The target is the Coenzyme Q-binding protein COQ10 START domain-containing protein from Methylococcales.

Target sequence: MSSFHKQVTVHYTADQMYELVNDINAYSTFIPLCVSSEVHEQDHKLRATIKIAKGKIGFGFTTVNTMEKGRSITMNLENGPFKTLKGVWQFNPLGTEECIISLHFDFDFSNKLLGVALGGLFKQLCDSMVESFRKQAAVRYG

Starting binder, an 87-residue minibinder: ENEEEEEEEERRKNGFRFTKEEKKEIRKAARDFLKEYEKKGGDPKNRKKFMEEFKITMDILKYVFKEDGEDEEEEELLEKLLKKLKQ

This is the structural model for those sequences.
């Protein structure tokens, strides 16, 4: 079992950052490693499909997302090269104008080869997402 | 030390690449993967998921083997097994 955790403090509210992160259809426009992103409802479940790539190496995965508006997004594996995957975004207010955004993933790839080959790419995606959202907040909210 | 520094600089300059140690681990895991797959006959519980993972695996192996100028026979074996699974 591998994990990733990163958090940053931003000068935007938790509600603002929640809405930015929950706008999954926009990911491929500003997250460098994300080559496509889609959200759709099927069978009364919100599904997010993310495809990532760097050079010739990449993969896609689908999560079923559960939201606590303005506070969290929980991502549970539906499809992808993982044996297990669970992720959580959290948005914790710091007073009236700031928040801490955090990303946590617990994951295990389907086999050792996929783990060795893709683990770094996935961690780099997660790191890139946190930094991209920090930068994109200025673009969206000023 | 200097080798680690060069690898980090190459990652920044050319985007994501595997380190020398990662390539060694991938090649070792690929040989184990091929042996296990051939031994088991390739009859997975979830065919769709298996085929997606197999495609990703083939892409990784082609990248790693091509970069190191390596053994086409391993790549060819994986492609043959993939064709049998699609039947």
């Amino acid at each position: 079992m591998s994990s990733f955790h990163k958090q940053v403090t931003v000068h935007y509210t938790a509600d603002q950052m929640y809405e930015l992160v929950n706008d999954i259809n926009a990911y491929s426009t500003f997250i460098p490693l994300c080559v496509s992103s889609e959200v759709h409802e099927q069978d009364h479940k919100l599904r997010a499909t993310i495809k990532i790539a760097k050079g010739k190496i990449g993969f896609g995965f689908t999560t079923v997302n559960t939201m606590e508006k303005g506070r969290s997004i929980t991502m549970n594996l539906e499809n992808g090269p993982f044996k297990t995957l669970k992720g959580v975004w959290q948005f914790n207010p710091l007073g009236t104008e700031e928040c801490i955004i955090s990303l946590h993933f617990d994951f295990d790839f389907s086999n050792k080869l996929l783990g060795v080959a893709l683990g770094g790419l996935f961690k780099q995606l997660c790191d890139s997402m946190v930094e991209s959202f920090r930068k994109q907040a200025a673009v969206r909210y000023g | 030390e200097n080798e680690e520094e060069e690898e980090e600089e190459e990652r920044r300059k050319n985007g994501f690449r595997f380190t020398k140690e990662e390539k060694k681990e991938i090649r070792k895991a690929a040989r184990d993967f091929l042996k296990e797959y051939e031994k088991k006959g390739g009859d997975p519980k979830n065919r769709k998921k298996f085929m997606e993972e197999f495609k990703i695996t083939m892409d990784i192996l082609k990248y790693v083997f091509k970069e190191d100028g390596e053994d086409e026979e391993e790549e060819e074996l994986l492609e043959k097994l993939l064709k049998k699974l699609k039947q």

All the structures and binding effects described here come from computation, and none has been measured.

Round 1. True or false: the swap K49R weakens the binder's predicted hold on the target.

Prediction: True, it becomes weaker. K49, in the binder's third helix, hydrogen-bonds to the backbone of G80 and F82 in a target loop. Arginine keeps the positive charge but ends in a broad, flat group, which may suit this spot less well than lysine's compact tip. Its placement in the model is too uncertain to confirm that. The starting design remains the running best.

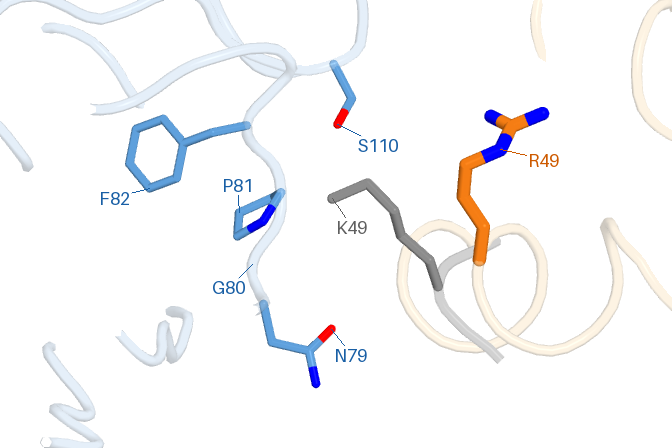
The K49R swap near target G80, F82 and S110, with the old side chain in gray, the new one in orange and the target's residues in blue. Only one of the repeated predictions is pictured each time, with dashes for its possible hydrogen bonds; the text counts only contacts that most of the models share.

Round 2. In your view, is F18Y a gain or a loss for predicted binding?

Prediction: Seemingly a gain. F18, in a binder loop, rests against target I57 and A117. Tyrosine gives up I57 but stays on A117 and hydrogen-bonds to its backbone. The added hydroxyl probably helps by anchoring the ring to the target's helix. Elsewhere, binder I26 reaches target L113, while binder Y63 leaves target K56. F18Y joins the running best.

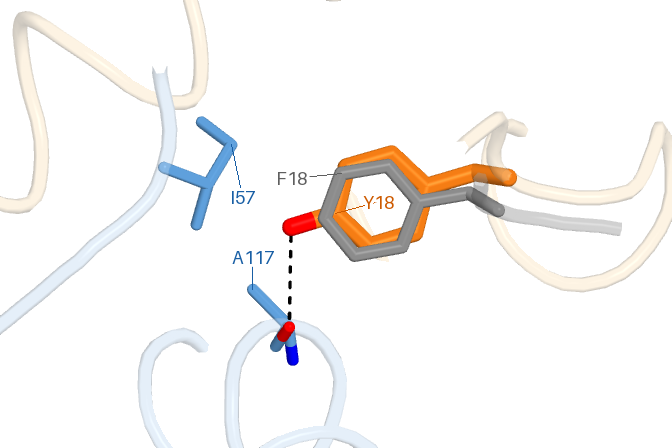
The F18Y swap with target I57 and A117.

Round 3. With Y18 in place, does K49R cost us anything in modelled binding?

Prediction: Yes, binding is lost. The lysine's bonds to the backbone of target G80 and F82 disappear, and arginine only grazes target S110. Binder E53 trades its packing on target P81 for packing on S110 and a hydrogen bond to N111, and binder F33 also meets N111. These additions apparently cannot replace the lysine's grip on the loop, so K49 stays.

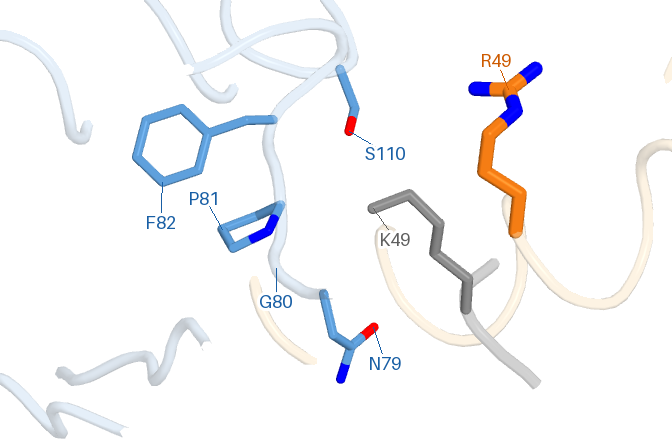
The K49R swap with target G80, P81, F82 and S110.

Round 4. Gain, loss or no change from F16I?

Prediction: Gain. In the binder's loop, F16 lies against target K54 alone, whereas isoleucine touches K54, I57 and L121. A branched aliphatic side chain seems to nest among these residues better than a flat ring does. Binder E22 also picks up target V116, and binder I60 picks up target L113. The running best now carries F16I along with F18Y.

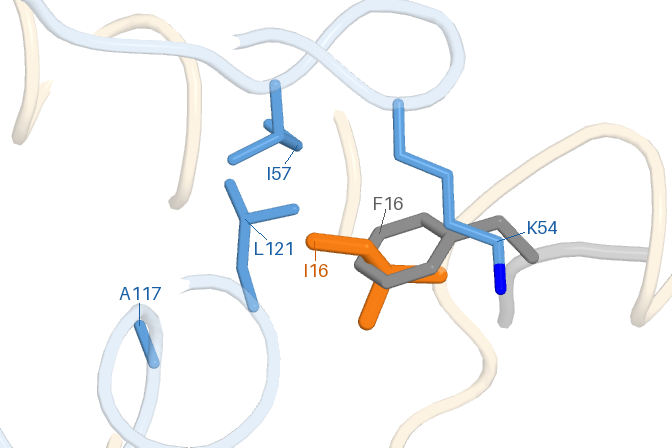
The F16I swap with target K54, I57, A117 and L121.

Round 5. Assess whether G15S damages predicted binding.

Prediction: It doesn't; binding is stable. Glycine at this binder loop position only brushes target K54 and G55, and serine does the same. The new hydroxyl finds no steady partner on the target, which may be why it makes so little difference. The swap is not kept.

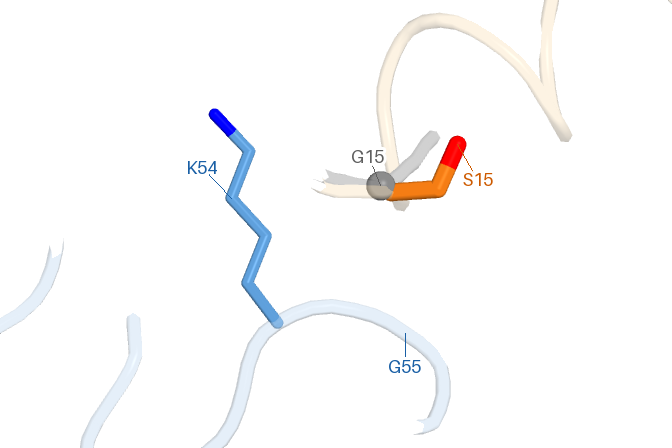
The G15S swap with target K54 and G55.

Round 6. True or false: T57V makes the binder weaker in the model.

Prediction: False; its binding barely shifts. T57, in the binder's third helix, sits against target L113. Valine has nearly the same shape, with a methyl in place of the hydroxyl, and touches both L113 and L114. A nonpolar group is a natural match for two leucines, yet the extra contact brings no clear benefit. The running best keeps T57.

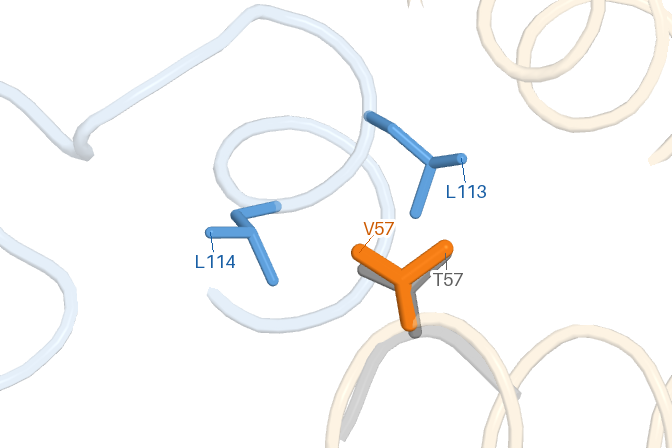
The T57V swap with target L113 and L114.

Round 7. Would you call G15S and T57V together a gain or a loss for predicted binding?

Prediction: Seemingly neither; a wash. Binder S15 again skims target K54 and G55, and binder V57 again adds target L114 to L113. A salt bridge also appears between binder E25 and target K112, but it may be too exposed to water to be worth much. Neither swap is carried forward.

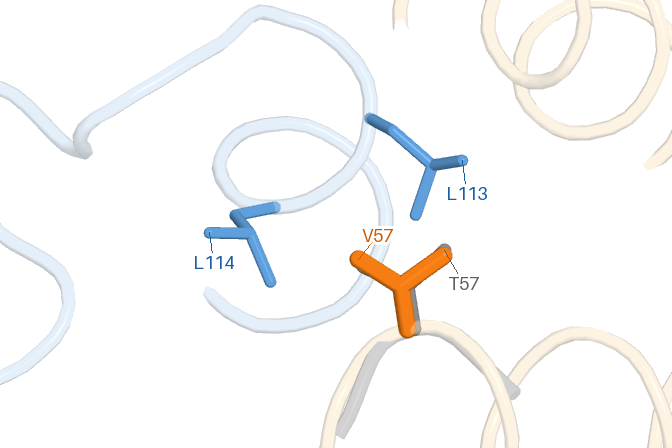
The T57V swap, made alongside G15S, with target L113 and L114.

Round 8. Does pairing I16V with K49R cost us anything in modelled binding?

Prediction: Yes, binding is lost. Valine, one carbon smaller than isoleucine, keeps target K54 and I57 but falls short of L121. Arginine holds the backbone of target F82 and bonds to S110, but misses G80. Binder I60 also loses target I57. K49R is the natural suspect, having already lowered predicted binding by itself, although this round cannot divide the blame. Both swaps are dropped.

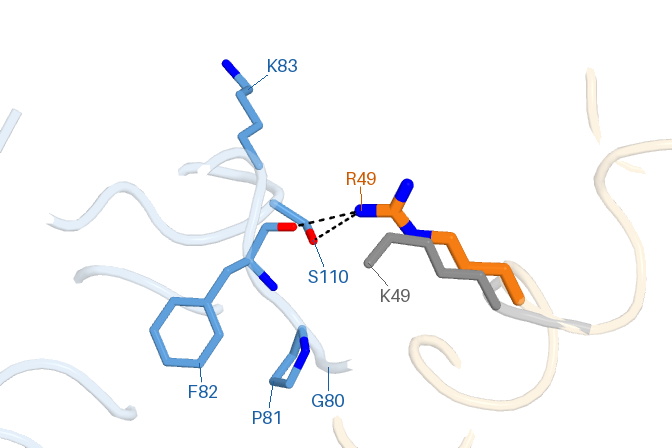
The K49R swap, made alongside I16V, with target G80, F82 and S110.

Round 9. Gain, loss or no change from F54L together with K66S?

Prediction: Gain. Both positions are in the binder's third helix. Position 54 has no lasting contact with the target as either phenylalanine or leucine. Binder K66, however, sits close to target K56, positive charge against positive charge, and serine removes that encounter without forming a steady contact of its own. Relief of repulsion is a plausible reason, but neither swap is tested alone, and L54 could be acting through the binder's own packing. Both enter the running best.

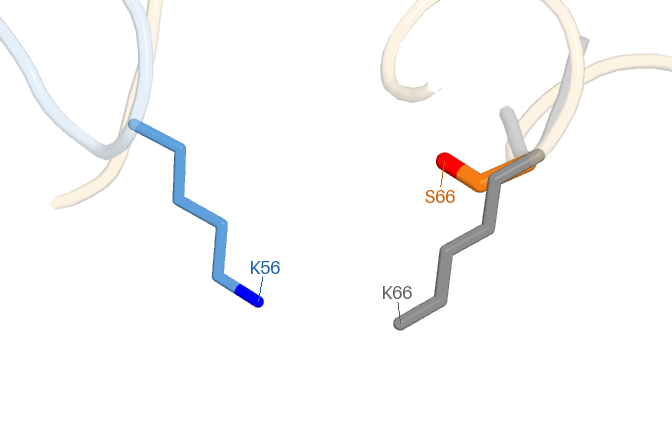
The K66S swap, made alongside F54L, with target K56.

Round 10. Assess whether D59N damages predicted binding.

Prediction: It doesn't; binding is stable. D59, in the binder's third helix, makes only glancing contact with target K56 and I57, as does asparagine. Removing a negative charge near a lysine might be expected to hurt, but this pair seems too loosely engaged for it to matter. D59 stays.

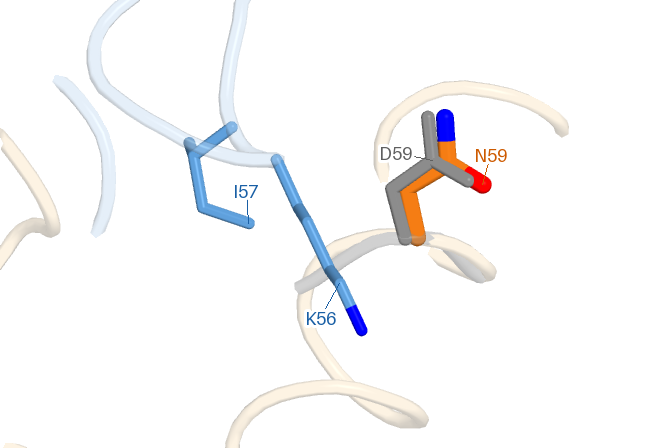
The D59N swap with target K56 and I57.

Round 11. True or false: A29G loosens the binder's predicted hold on the target.

Prediction: False, it becomes a stronger binder. A29, in the binder's second helix, presses on target L113, and glycine hardly touches it. Around it the contacts rearrange: binder I26 gains L113, binder I60 loses it, and binder I56 gains target L118. Glycine usually destabilizes a helix, but here removing a methyl may let the target's helix settle better against the larger side chains nearby. A29G joins the running best.

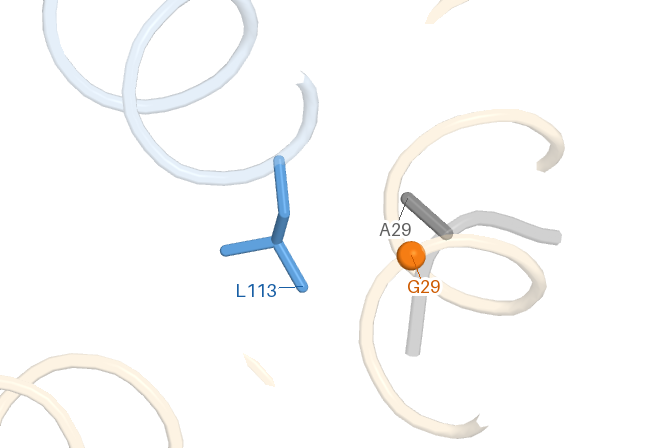
The A29G swap with target L113.

Round 12. Next door, is A30G a gain or a loss for predicted binding, in your view?

Prediction: Seemingly neither; a wash. Binder position 30 only grazes target L113, with or without its methyl, so there is probably no crowding to relieve. Binder I56 loses target L118 without an evident penalty, which cautions against crediting that contact alone for the previous round. The swap is left out.

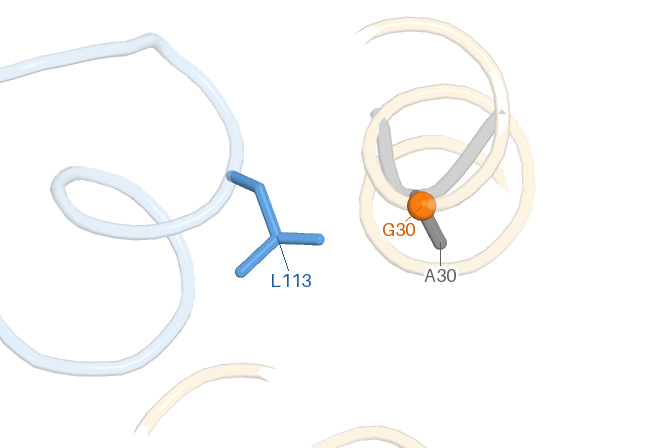
The A30G swap with target L113.

Round 13. Does E25Q cost us anything in modelled binding?

Prediction: No cost; binding holds. E25, in the binder's second helix, leans on target V116, and glutamine does likewise. The contact presumably relies on the carbon stem the two share, with the charge contributing little. That agrees with round 7, where a salt bridge from this position brings no predicted gain. E25 is retained.

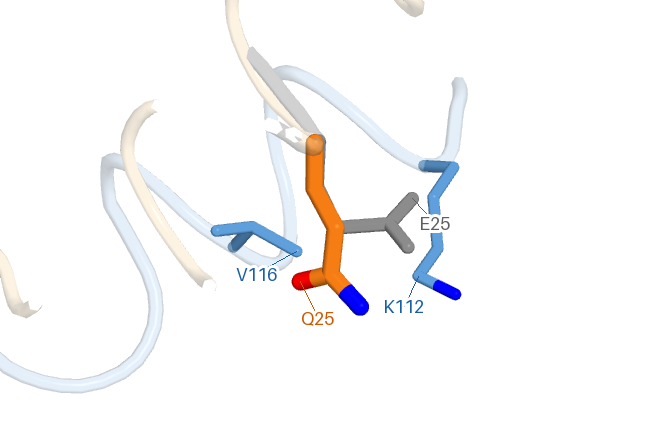
The E25Q swap with target K112 and V116.

Round 14. Gain, loss or no change from E52H?

Prediction: No change. E52, in the binder's third helix, hydrogen-bonds to target N79. Histidine gives up that bond and only skims target G60, G80 and P81, while binder I56 slips off target L118. The bond to N79 thus looks dispensable, perhaps because water can satisfy the same groups. The running best is unchanged.

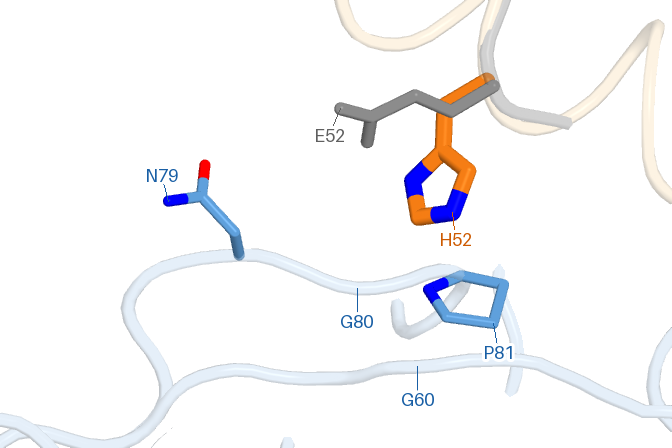
The E52H swap with target G60, N79, G80 and P81.

Round 15. Assess whether E53Y damages predicted binding.

Prediction: It does; binding suffers. E53, in the binder's third helix, lies against target P81 and L114 and hydrogen-bonds to S110. Tyrosine keeps all of this and adds packing on S110, so the trouble seems to lie with its neighbours. Binder K49, one helical turn away, loses its bonds to the backbone of target G80 and F82, and binder I56 loses target L118. The bulky ring may displace the lysine, or the glutamate's charge may be needed to position it. E53 stays.

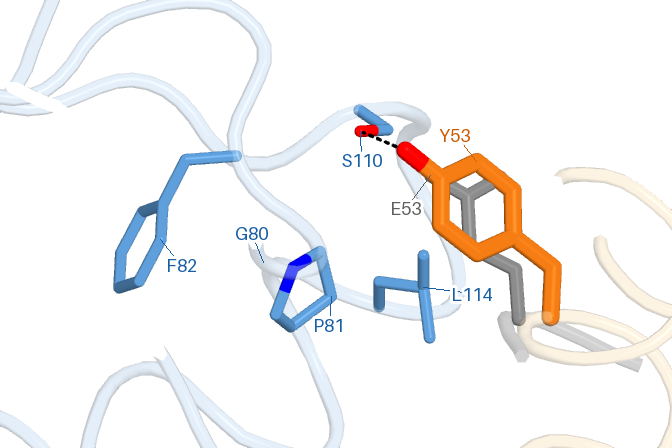
The E53Y swap with target G80, P81, F82, S110 and L114.

Round 16. True or false: K49R combined with V64A makes the binder weaker in the model.

Prediction: True, it becomes weaker. The bonds from binder position 49 to target G80 and F82 vanish, and arginine finds no stable replacement. Position 64, in the same helix, has no steady hold on the target before or after. Binder I26 also loses target V116, binder E53 loses target P81, and binder I56 loses target L118. The result fits the earlier K49R rounds, though V64A may contribute. Neither swap is kept.

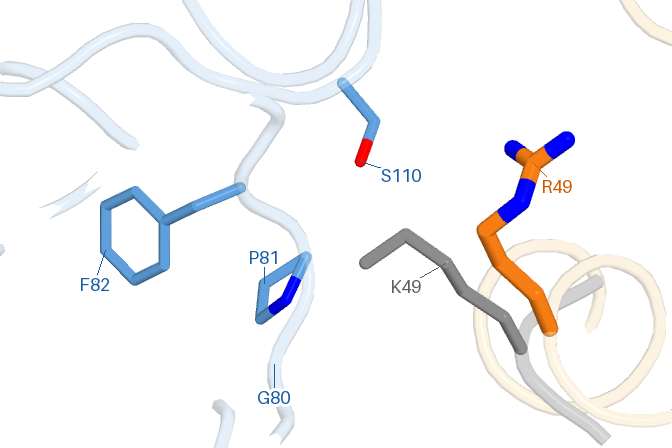
The K49R swap, made alongside V64A, with target G80, P81, F82 and S110.

Round 17. Would you judge N14G with I16V a gain or a loss for predicted binding?

Prediction: Seemingly neither; a wash. In the binder's loop, N14 forms a backbone-to-backbone hydrogen bond with target G55, which is lost with glycine. Binder V16 keeps target K54 and I57 but not L121. Unless the swaps offset each other, neither lost contact is essential, which points further toward arginine as the problem in round 8. The running best keeps N14 and I16.

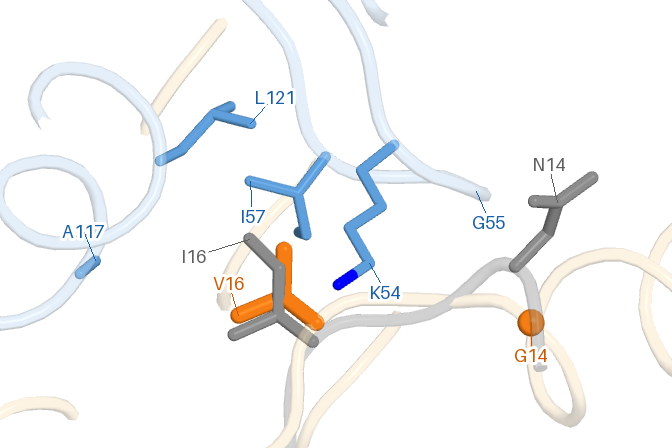
The N14G and I16V swaps with target K54, G55, I57 and L121.

Round 18. Does I16G cost us anything in modelled binding?

Prediction: Yes, binding is lost. Without a side chain, binder position 16 lets go of target K54, I57 and L121, and binder E25 also comes away from target V116. Valine appears to cover enough of this patch, whereas glycine leaves it bare and probably makes the loop floppier. I16 stays.

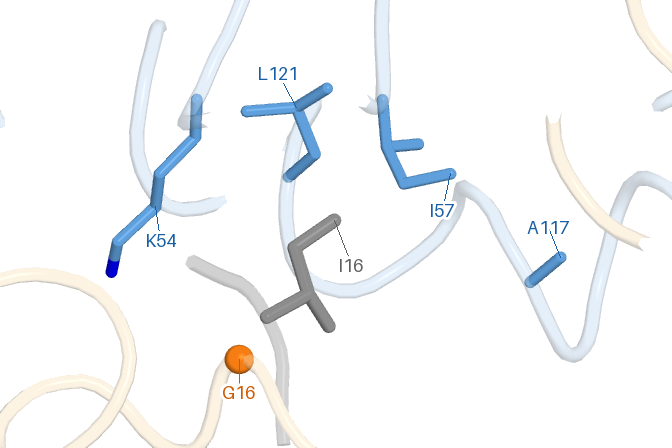
The I16G swap with target K54, I57, A117 and L121.

The best design overall is the one reached in round 11, carrying F16I, F18Y, A29G, F54L and K66S. It is predicted to bind far better than the starting design, and its interface is modelled with confidence.

Final binder: ENEEEEEEEERRKNGIRYTKEEKKEIRKGARDFLKEYEKKGGDPKNRKKFMEELKITMDILKYVFSEDGEDEEEEELLEKLLKKLKQ

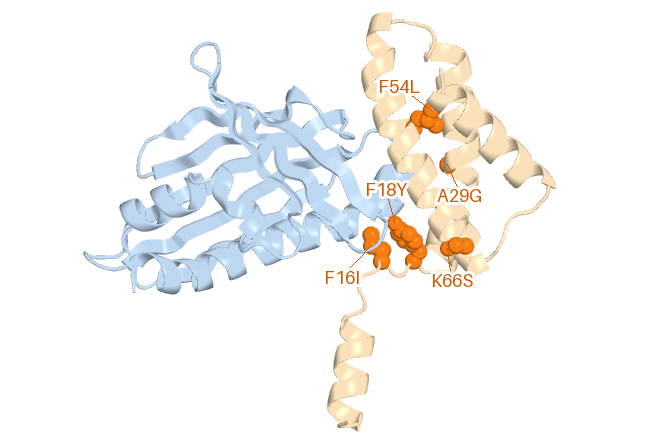
The whole final complex, with the target in pale blue, the binder in pale orange and the side chains that differ from the start as orange spheres.

For this target, the predictions favor a largely nonpolar surface laid against its helical residues L113, L114, V116, A117, L118 and L121 and its strand residues I57 and F59. Binder I26, I56 and I60 supply much of that packing, supported by E22, E25, T57 and Y63. Binder position 16 does best with a branched aliphatic side chain, isoleucine or possibly valine, and position 29 does better with glycine than alanine beside target L113.

Two polar anchors are also favored, both directed at the target's backbone: tyrosine at binder position 18 for A117, and lysine at binder position 49 for G80 and F82. Glutamate at binder position 53 bonds to target S110 and appears to help keep that lysine in place. A neutral residue at binder position 66, near target K56, looks preferable to lysine, though the evidence comes only in combination with F54L.

The predictions argue against arginine at binder position 49, tyrosine at 53, and either glycine or phenylalanine at 16. The swaps tried at binder positions 15, 25, 30, 52, 57 and 59 leave predicted binding about the same, so those positions appear to offer some freedom.